# Nanobody substitutions against a Pseudomonas response regulator

The target was a DNA-binding transcriptional response regulator from Pseudomonas, possibly just one domain of it.

Target sequence: MRELANAAERQTLGLEMTPPQADTQLPGHSLAARQEAFEAQCLRASLTRHKGDIKAVLNELQLPRRTLNEKMQRHALVREMFLG

Starting nanobody (VHH), numbered sequentially along the chain: QVQLVESGGGLVQAGGSLRLSCAASGFTDNNYTTHWYRQAPGKEREWVAAIDPGGGITHYADSVKGRFTISRDNAKNTVYLQMNSLKPEDTAVYYCNVYRALDDGDAAEYWGQGTQVTVSA

Folding the sequences together gives this model.
Amino acid sequence: MRELANAAERQTLGLEMTPPQADTQLPGHSLAARQEAFEAQCLRASLTRHKGDIKAVLNELQLPRRTLNEKMQRHALVREMFLG
Amino acid sequence: QVQLVESGGGLVQAGGSLRLSCAASGFTDNNYTTHWYRQAPGKEREWVAAIDPGGGITHYADSVKGRFTISRDNAKNTVYLQMNSLKPEDTAVYYCNVYRALDDGDAAEYWGQGTQVTVSA
């Protein structure tokens, strides 16, 4: 017998298309909200991998410095969070 | 001119709580990220918590997760740090920091003067 919180499982099929956030869950399930959540996850992963080395993050993500600064502000990220 | 003023520090026994405030003035809007840092005597300054301009995204250092909560009231231009279940190792000067990306691609960073938190055993 399958465990049948199945109404919740069917409702969460849309949620399963959204990657889970490790630190912060963005509100809503809209496409825009999911895109913001995925962007934040990518930034965090790159910052963690490179231990806050901004130049390495810029190269990995193929972003101009200005764009990275704006995205970091929007997601409340600073290099000091990731110094390893 | 931009000013950040921290308040709410003090002496508290272990297990107790304090709420720090960071009042910001001189900004033309609320489009800035606010961080709390702390520095214990003889140690390097460490990052503690962050909150985005809208107040919906927060981050915490592992050492304070579950005990500290950052929030902001943009009507008052004030960011708060609620510190619960305080431990002696939380003793430090706590600093408010504002980070703001600028239109020209640079960033501006502002610091308050700090407020002392002392947690006794």
């Amino acid at each position: 017998m399958r465990e049948l919180a199945n109404a919740a499982e069917r409702q969460t099929l849309g949620l399963e298309m959204t990657p889970p956030q490790a630190d912060t869950q963005l509100p809503g399930h809209s496409l825009a909200a999911r895109q913001e959540a995925f962007e934040a996850q990518c930034l965090r992963a790159s910052l963690t991998r490179h231990k806050g080395d901004i130049k390495a993050v810029l190269n990995e993500l193929q972003l101009p410095r200005r764009t990275l600064n704006e995205k970091m502000q929007r997601h409340a990220l600073v290099r000091e969070m990731f110094l390893g | 001119q931009v000013q950040l003023v921290e308040s709410g520090g003090g002496l508290v026994q272990a297990g107790g709580s304090l709420r720090l405030s960071c009042a910001a003035s001189g900004f033309t809007d609320n489009n800035y990220t606010t961080h709390w840092y702390r520095q214990a005597p003889g140690k390097e300054r460490e990052w503690v918590a962050a909150i985005d301009p809208g107040g919906g995204i927060t981050h915490y250092a592992d050492s304070v997760k579950g005990r500290f909560t950052i929030s902001r009231d943009n009507a008052k231009n004030t960011v708060y740090l609620q510190m619960n279940s305080l431990k002696p190792e939380d003793t430090a000067v706590y600093y408010c920091n504002v980070y703001r990306a600028l239109d020209d691609g640079d960033a501006a960073e502002y610091w308050g003067q700090g407020t002392q938190v002392t947690v006794s055993a």

Every structure and effect on binding described here was computed, and none was measured.

## G105H

The binder's Gly105, in CDR3, made a backbone hydrogen bond to the target's Asn69. Replacing it with histidine was predicted to destabilize the complex. The mutant had no reliable binding pose, so its contacts could not be read. The loop may need glycine's small size or backbone freedom here.

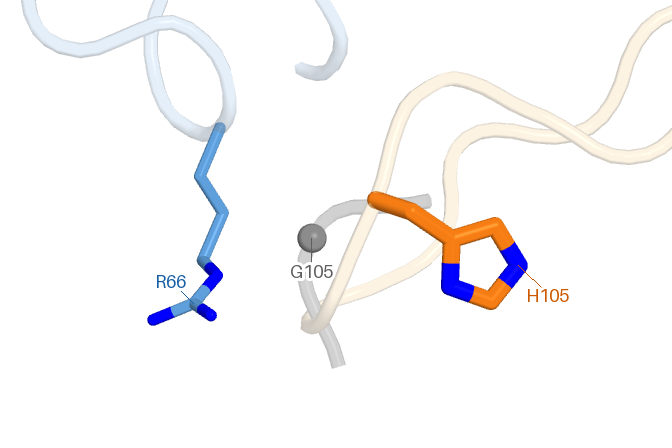
G105H laid onto the earlier pose near target Arg66, with the old residue gray, the new one orange and the target blue. Here and below, any dashes link polar atoms that lie close in one sampled model; some don't hold up in repeat predictions, and the text doesn't count them.

## Y32G

Tyr32, in the binder's CDR1, only brushed the target's Gln73. With glycine there, computed binding went down, and no dependable pose emerged. Such a faint contact hardly explains the loss, but the ring may have supported the loop's shape, which a flexible glycine would do poorly.

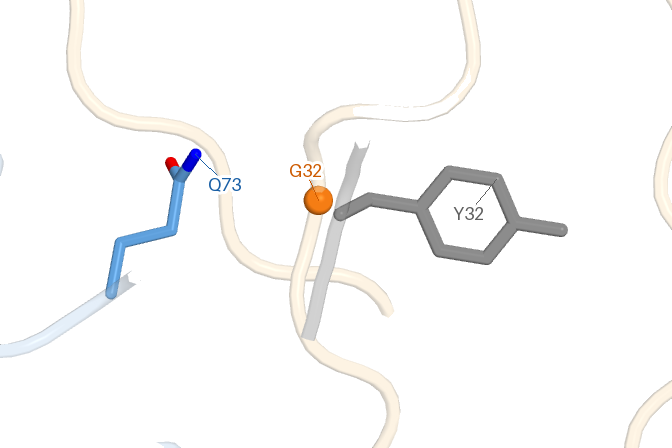
Y32G beside target Gln73.

## A101K

Ala101 in CDR3 lay against the target's Asn69, Glu70 and Gln73, and its backbone hydrogen-bonded to Gln73. Lysine was predicted to destabilize the complex, leaving the binding mode uncertain. Although a positive charge near Glu70 looks attractive, the long side chain was probably hard to fit so close to the target helix.

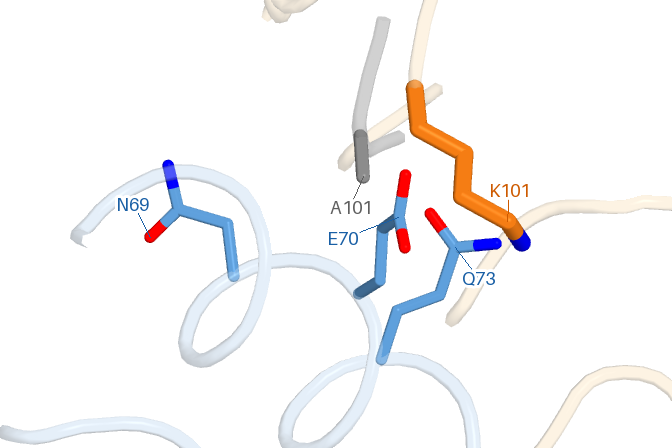
A101K laid onto the earlier pose, with target Asn69, Glu70 and Gln73.

## T58S

Thr58 in CDR2 had no consistent contact with the target. Trimming it to serine left computed binding about level. Serine made no lasting contact either, though the binder's Pro53 now rested against the target's Gln73. The missing methyl group apparently mattered little, and the substitution was not kept.

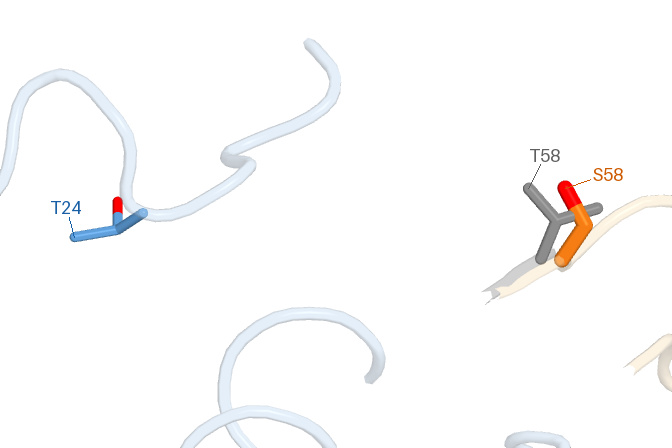
T58S with target Thr24.

## R100M

Arg100 in CDR3 just grazed the target's Gln73. Computed binding fell when it became methionine, and the mutant could not be placed with confidence. Methionine is long but uncharged, so the loop may prefer a charged or polar group here.

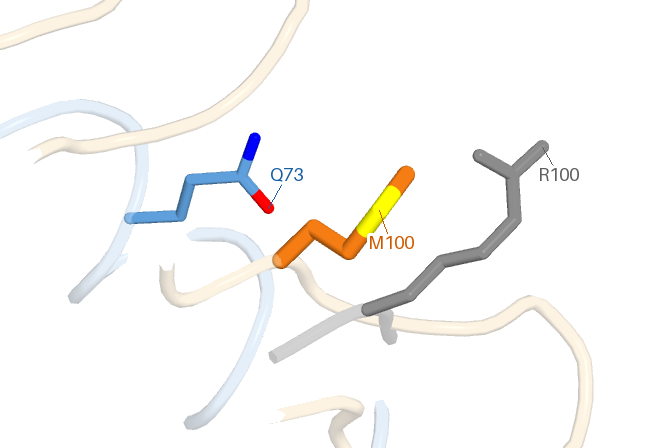
R100M beside target Gln73.

## D104Y

Asp104 in CDR3 made marginal contact with the target's Arg66. Tyrosine had essentially no effect on predicted stability. The ring found no steady partner, while the binder's Thr33 traded its hydrogen bond to the backbone of target Gln73 for side-chain packing. The charge at 104 seemed dispensable, but the starting design remained the current lead.

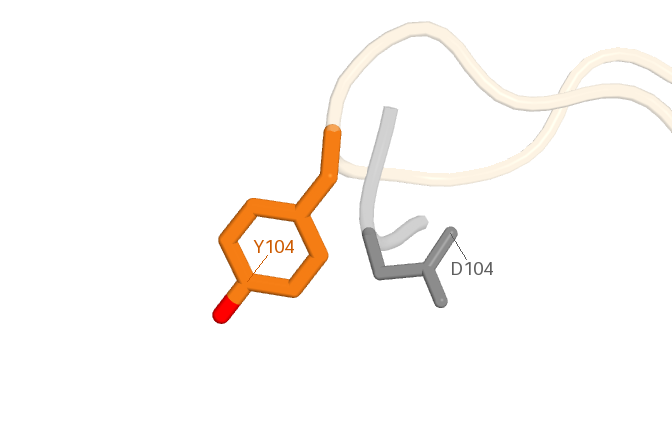
D104Y with the old binder laid onto the new pose and no target residue close enough to draw.

## Y99S

Tyr99 in CDR3 hydrogen-bonded to the target's Asn69 and leaned on Gln73. The serine mutant was predicted to form a less stable complex and had no trustworthy pose. Serine retains a hydroxyl, but it probably lacked both the reach and the broad packing surface of tyrosine.

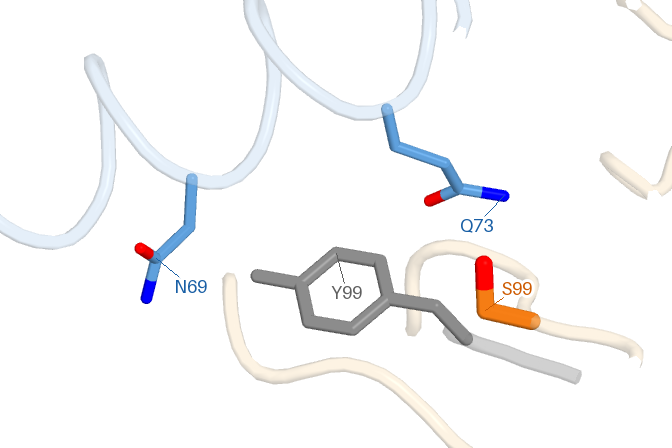
Y99S with target Asn69 and Gln73.

## G105Y

This substitution put tyrosine in place of Gly105, the CDR3 residue whose backbone bonded to the target's Asn69. Computed binding dropped, and the pose was again unresolved. Together with histidine, this suggested that the position has little room for a ring or needs a conformation that favors glycine. Small side chains were not tested.

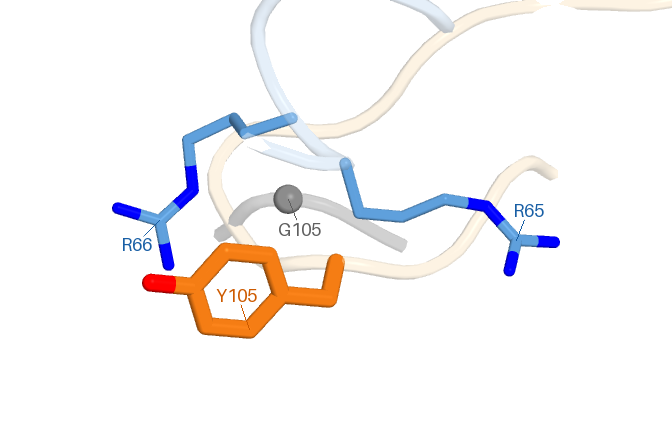
G105Y laid onto the earlier pose, near target Arg65 and Arg66.

## P53A

Pro53 in CDR2 touched the target's Gln73 only lightly. Alanine was predicted to stabilize the complex by a large margin, and this mutant became the current lead.

Ala53 itself had no regular target contact. The binder's Thr33 switched from bonding with the backbone of target Gln73 to packing against that residue, and the binder's Tyr99 lost its hydrogen bond to target Asn69. These changes do not explain the gain, especially as the same Thr33 switch accompanied the neutral D104Y. Perhaps removing proline's backbone constraint let CDR2 settle more comfortably.

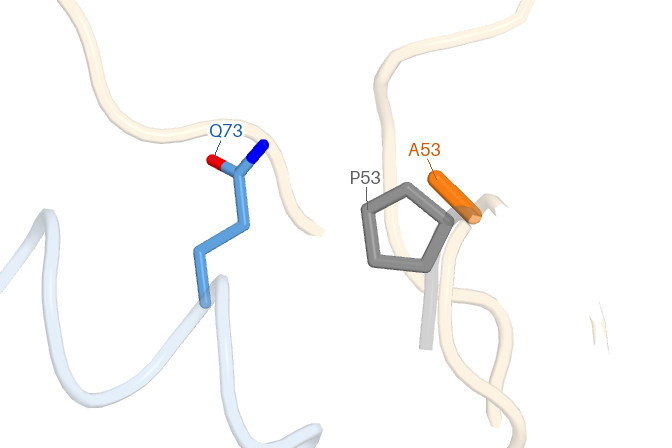
P53A near target Gln73.

## R100K

In the current lead, CDR3's Arg100 still barely reached the target's Gln73. With lysine, computed binding went up, and the substitution was carried forward alongside P53A.

Lys100 was just as peripheral, but the binder's Tyr37 gained a hydrogen bond to target Glu80, and its Tyr99 recovered the one to Asn69. The benefit therefore looked indirect. Given the earlier methionine result, a positive charge may be useful here, with the slimmer lysine allowing a better fit than arginine.

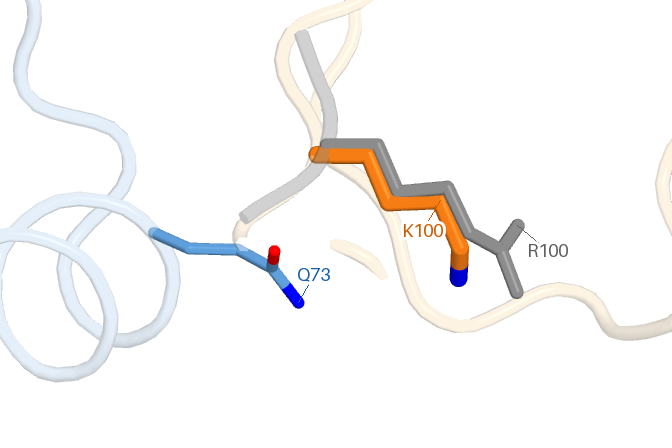
R100K beside target Gln73.

## T33S

Thr33 in CDR1 sat against the target's Gln73 and Ala76. Serine was predicted to stabilize the complex, so it joined P53A and R100K in the current lead.

Ser33 kept only the Ala76 contact, while the binder's Tyr99 gained contact with the target's Met72. Removing a methyl group from a tight spot may have let the neighboring surfaces close together.

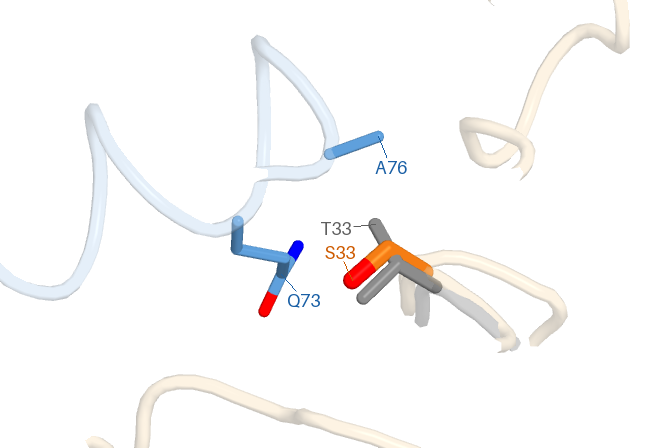
T33S with target Gln73 and Ala76.

## S33N

Ser33, which rested on the target's Ala76, was next changed to asparagine. Computed binding fell sharply.

Asn33 kept that contact and added a hydrogen bond to the backbone of target Gln73. However, the binder's Asn31 lost both its side-chain and backbone hydrogen bonds to Gln73, and its Tyr37 lost the bond to Glu80. The larger residue seemed to make its own bond at the expense of the surrounding fit, and serine was retained.

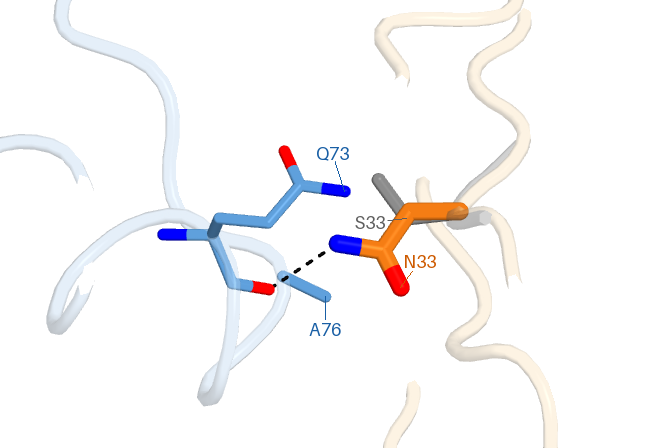
S33N with the old binder laid onto the new pose, showing target Gln73 and Ala76.

## A101V

Ala101 in CDR3 still contacted the target's Asn69, Glu70 and Gln73, with a backbone bond to the last. Valine left the predicted stability roughly unchanged. It preserved all those contacts, although the binder's Tyr99 lost its hydrogen bond to Asn69. The site apparently tolerated a little extra bulk without rewarding it, so alanine stayed.

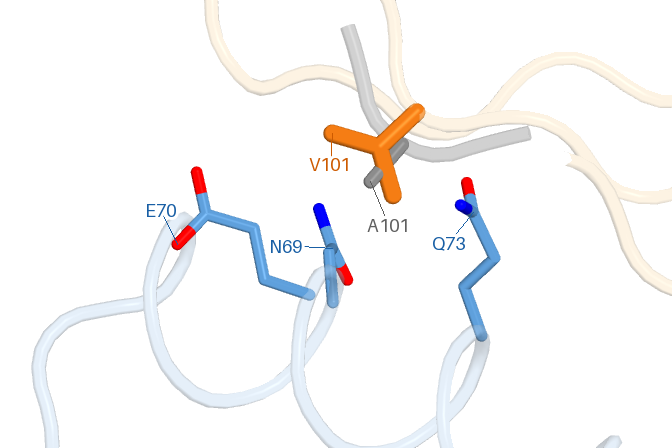
A101V with target Asn69, Glu70 and Gln73.

## A101Y

The same Ala101, nestled against target Asn69, Glu70 and Gln73, was then replaced with tyrosine. This was predicted to destabilize the complex severely.

Tyr101 kept the original contacts and also reached the target's Arg66, while the binder's Tyr99 lost its bond to Asn69. Valine had lost that bond too with no clear penalty, so the contacts alone do not account for the drop. Taken together, the lysine, valine and tyrosine mutants suggested a size limit.

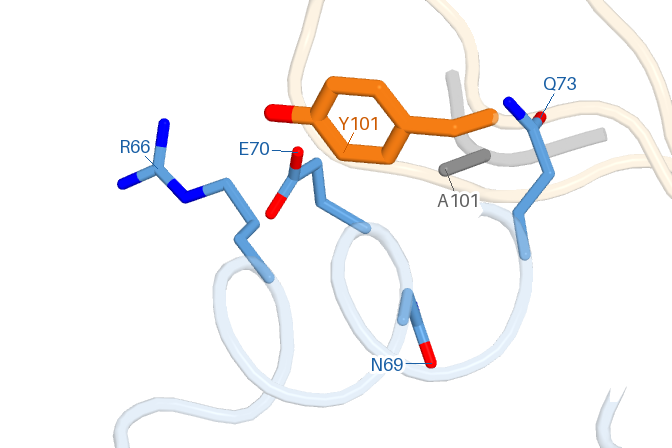
A101Y with target Arg66, Asn69, Glu70 and Gln73.

## S33I

Isoleucine replaced Ser33, the CDR1 residue lying against the target's Ala76. Computed binding went down steeply, and no convincing pose was found. Both polar asparagine and hydrophobic isoleucine had fared much worse than serine, and even threonine had trailed it, making crowding the simplest explanation.

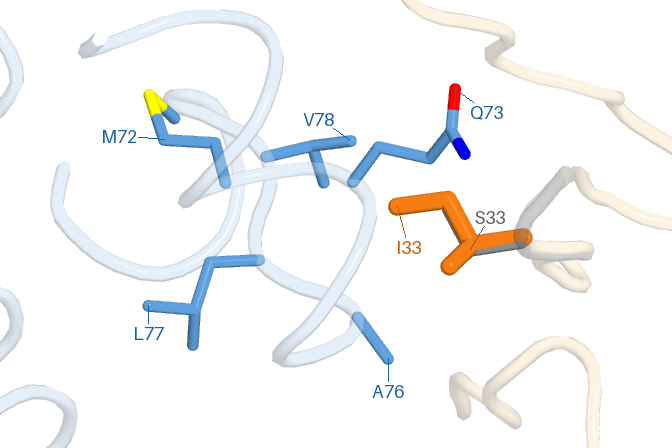
S33I laid onto the earlier pose, with target Met72, Gln73, Ala76, Leu77 and Val78.

## Y99L

By now Tyr99 in CDR3 contacted the target's Met72, Gln73 and Val78 and hydrogen-bonded to Asn69. Leucine was predicted to destabilize the complex greatly.

Leu99 only skimmed target Gln73, Leu77 and Val78, and the binder's Ala107 lost its contact with Asn69. Since neither serine nor leucine could stand in, the position probably needs the reach and flat surface of the ring. The hydrogen bond seemed less important, as P53A and A101V had both done without it.

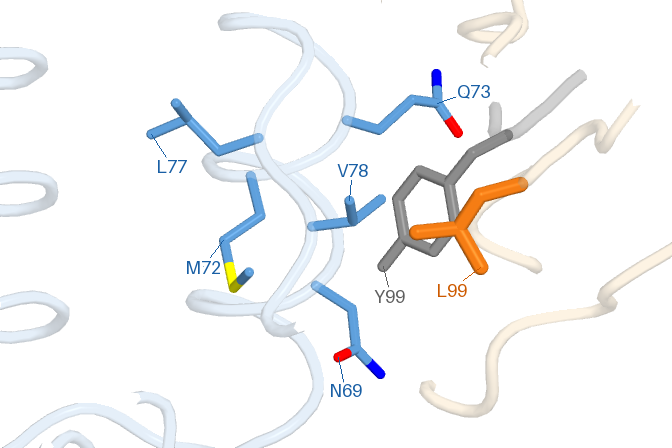
Y99L with target Asn69, Met72, Gln73, Leu77 and Val78.

## The resulting design

The best design combined P53A, R100K and T33S. It had a confidently modelled interface and far better predicted binding than the starting nanobody.

Final sequence: QVQLVESGGGLVQAGGSLRLSCAASGFTDNNYSTHWYRQAPGKEREWVAAIDAGGGITHYADSVKGRFTISRDNAKNTVYLQMNSLKPEDTAVYYCNVYKALDDGDAAEYWGQGTQVTVSA

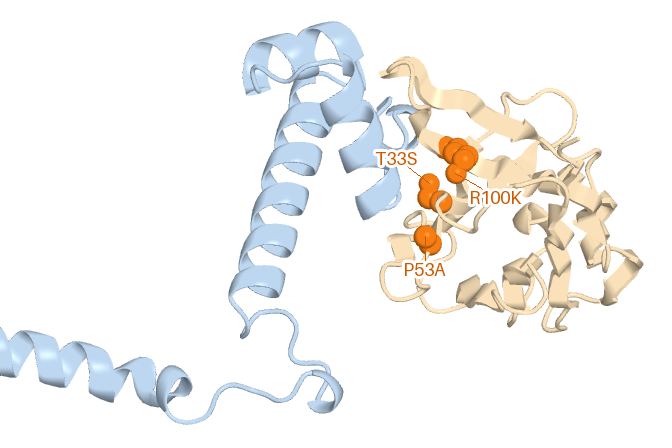
The whole final complex, with the target pale blue, the binder pale orange and the side chains that differ from the start as orange spheres.

## What this target wants from a binder

The predictions favored a close fit to the target's stretch from Asn69 to Met81. At its helical beginning, the binder's Tyr99 covered Met72 and Gln73 and extended to Val78, while Asn31 and the backbone of Ala101 hydrogen-bonded to Gln73. Target Asn69 bonded to Tyr99 and the Gly105 backbone and touched Ala107.

Farther along, the binder's Ile57 and His59 met target His75, with His59 also covering Ala76, Leu77 and Met81. Binder His35 lay on Val78, Tyr37 bonded to Glu80, and Trp47 contacted Glu80 and Met81. None of these binder residues was varied, nor was Glu109, whose negative charge sat near that of target Glu80.

Among the binder positions tested, the predictions favored tyrosine at 99, serine at 33, alanine or valine at 101, and glycine at 105. Just outside the main contacts, they preferred alanine to proline at 53, lysine to arginine or methionine at 100, and tyrosine to glycine at 32. Positions 58 and 104 each tolerated the one change tried. The computed results argued against adding bulk at 33, placing large side chains at 101 or 105, and removing the ring at 99, even where a substitution offered a new contact or hydrogen bond.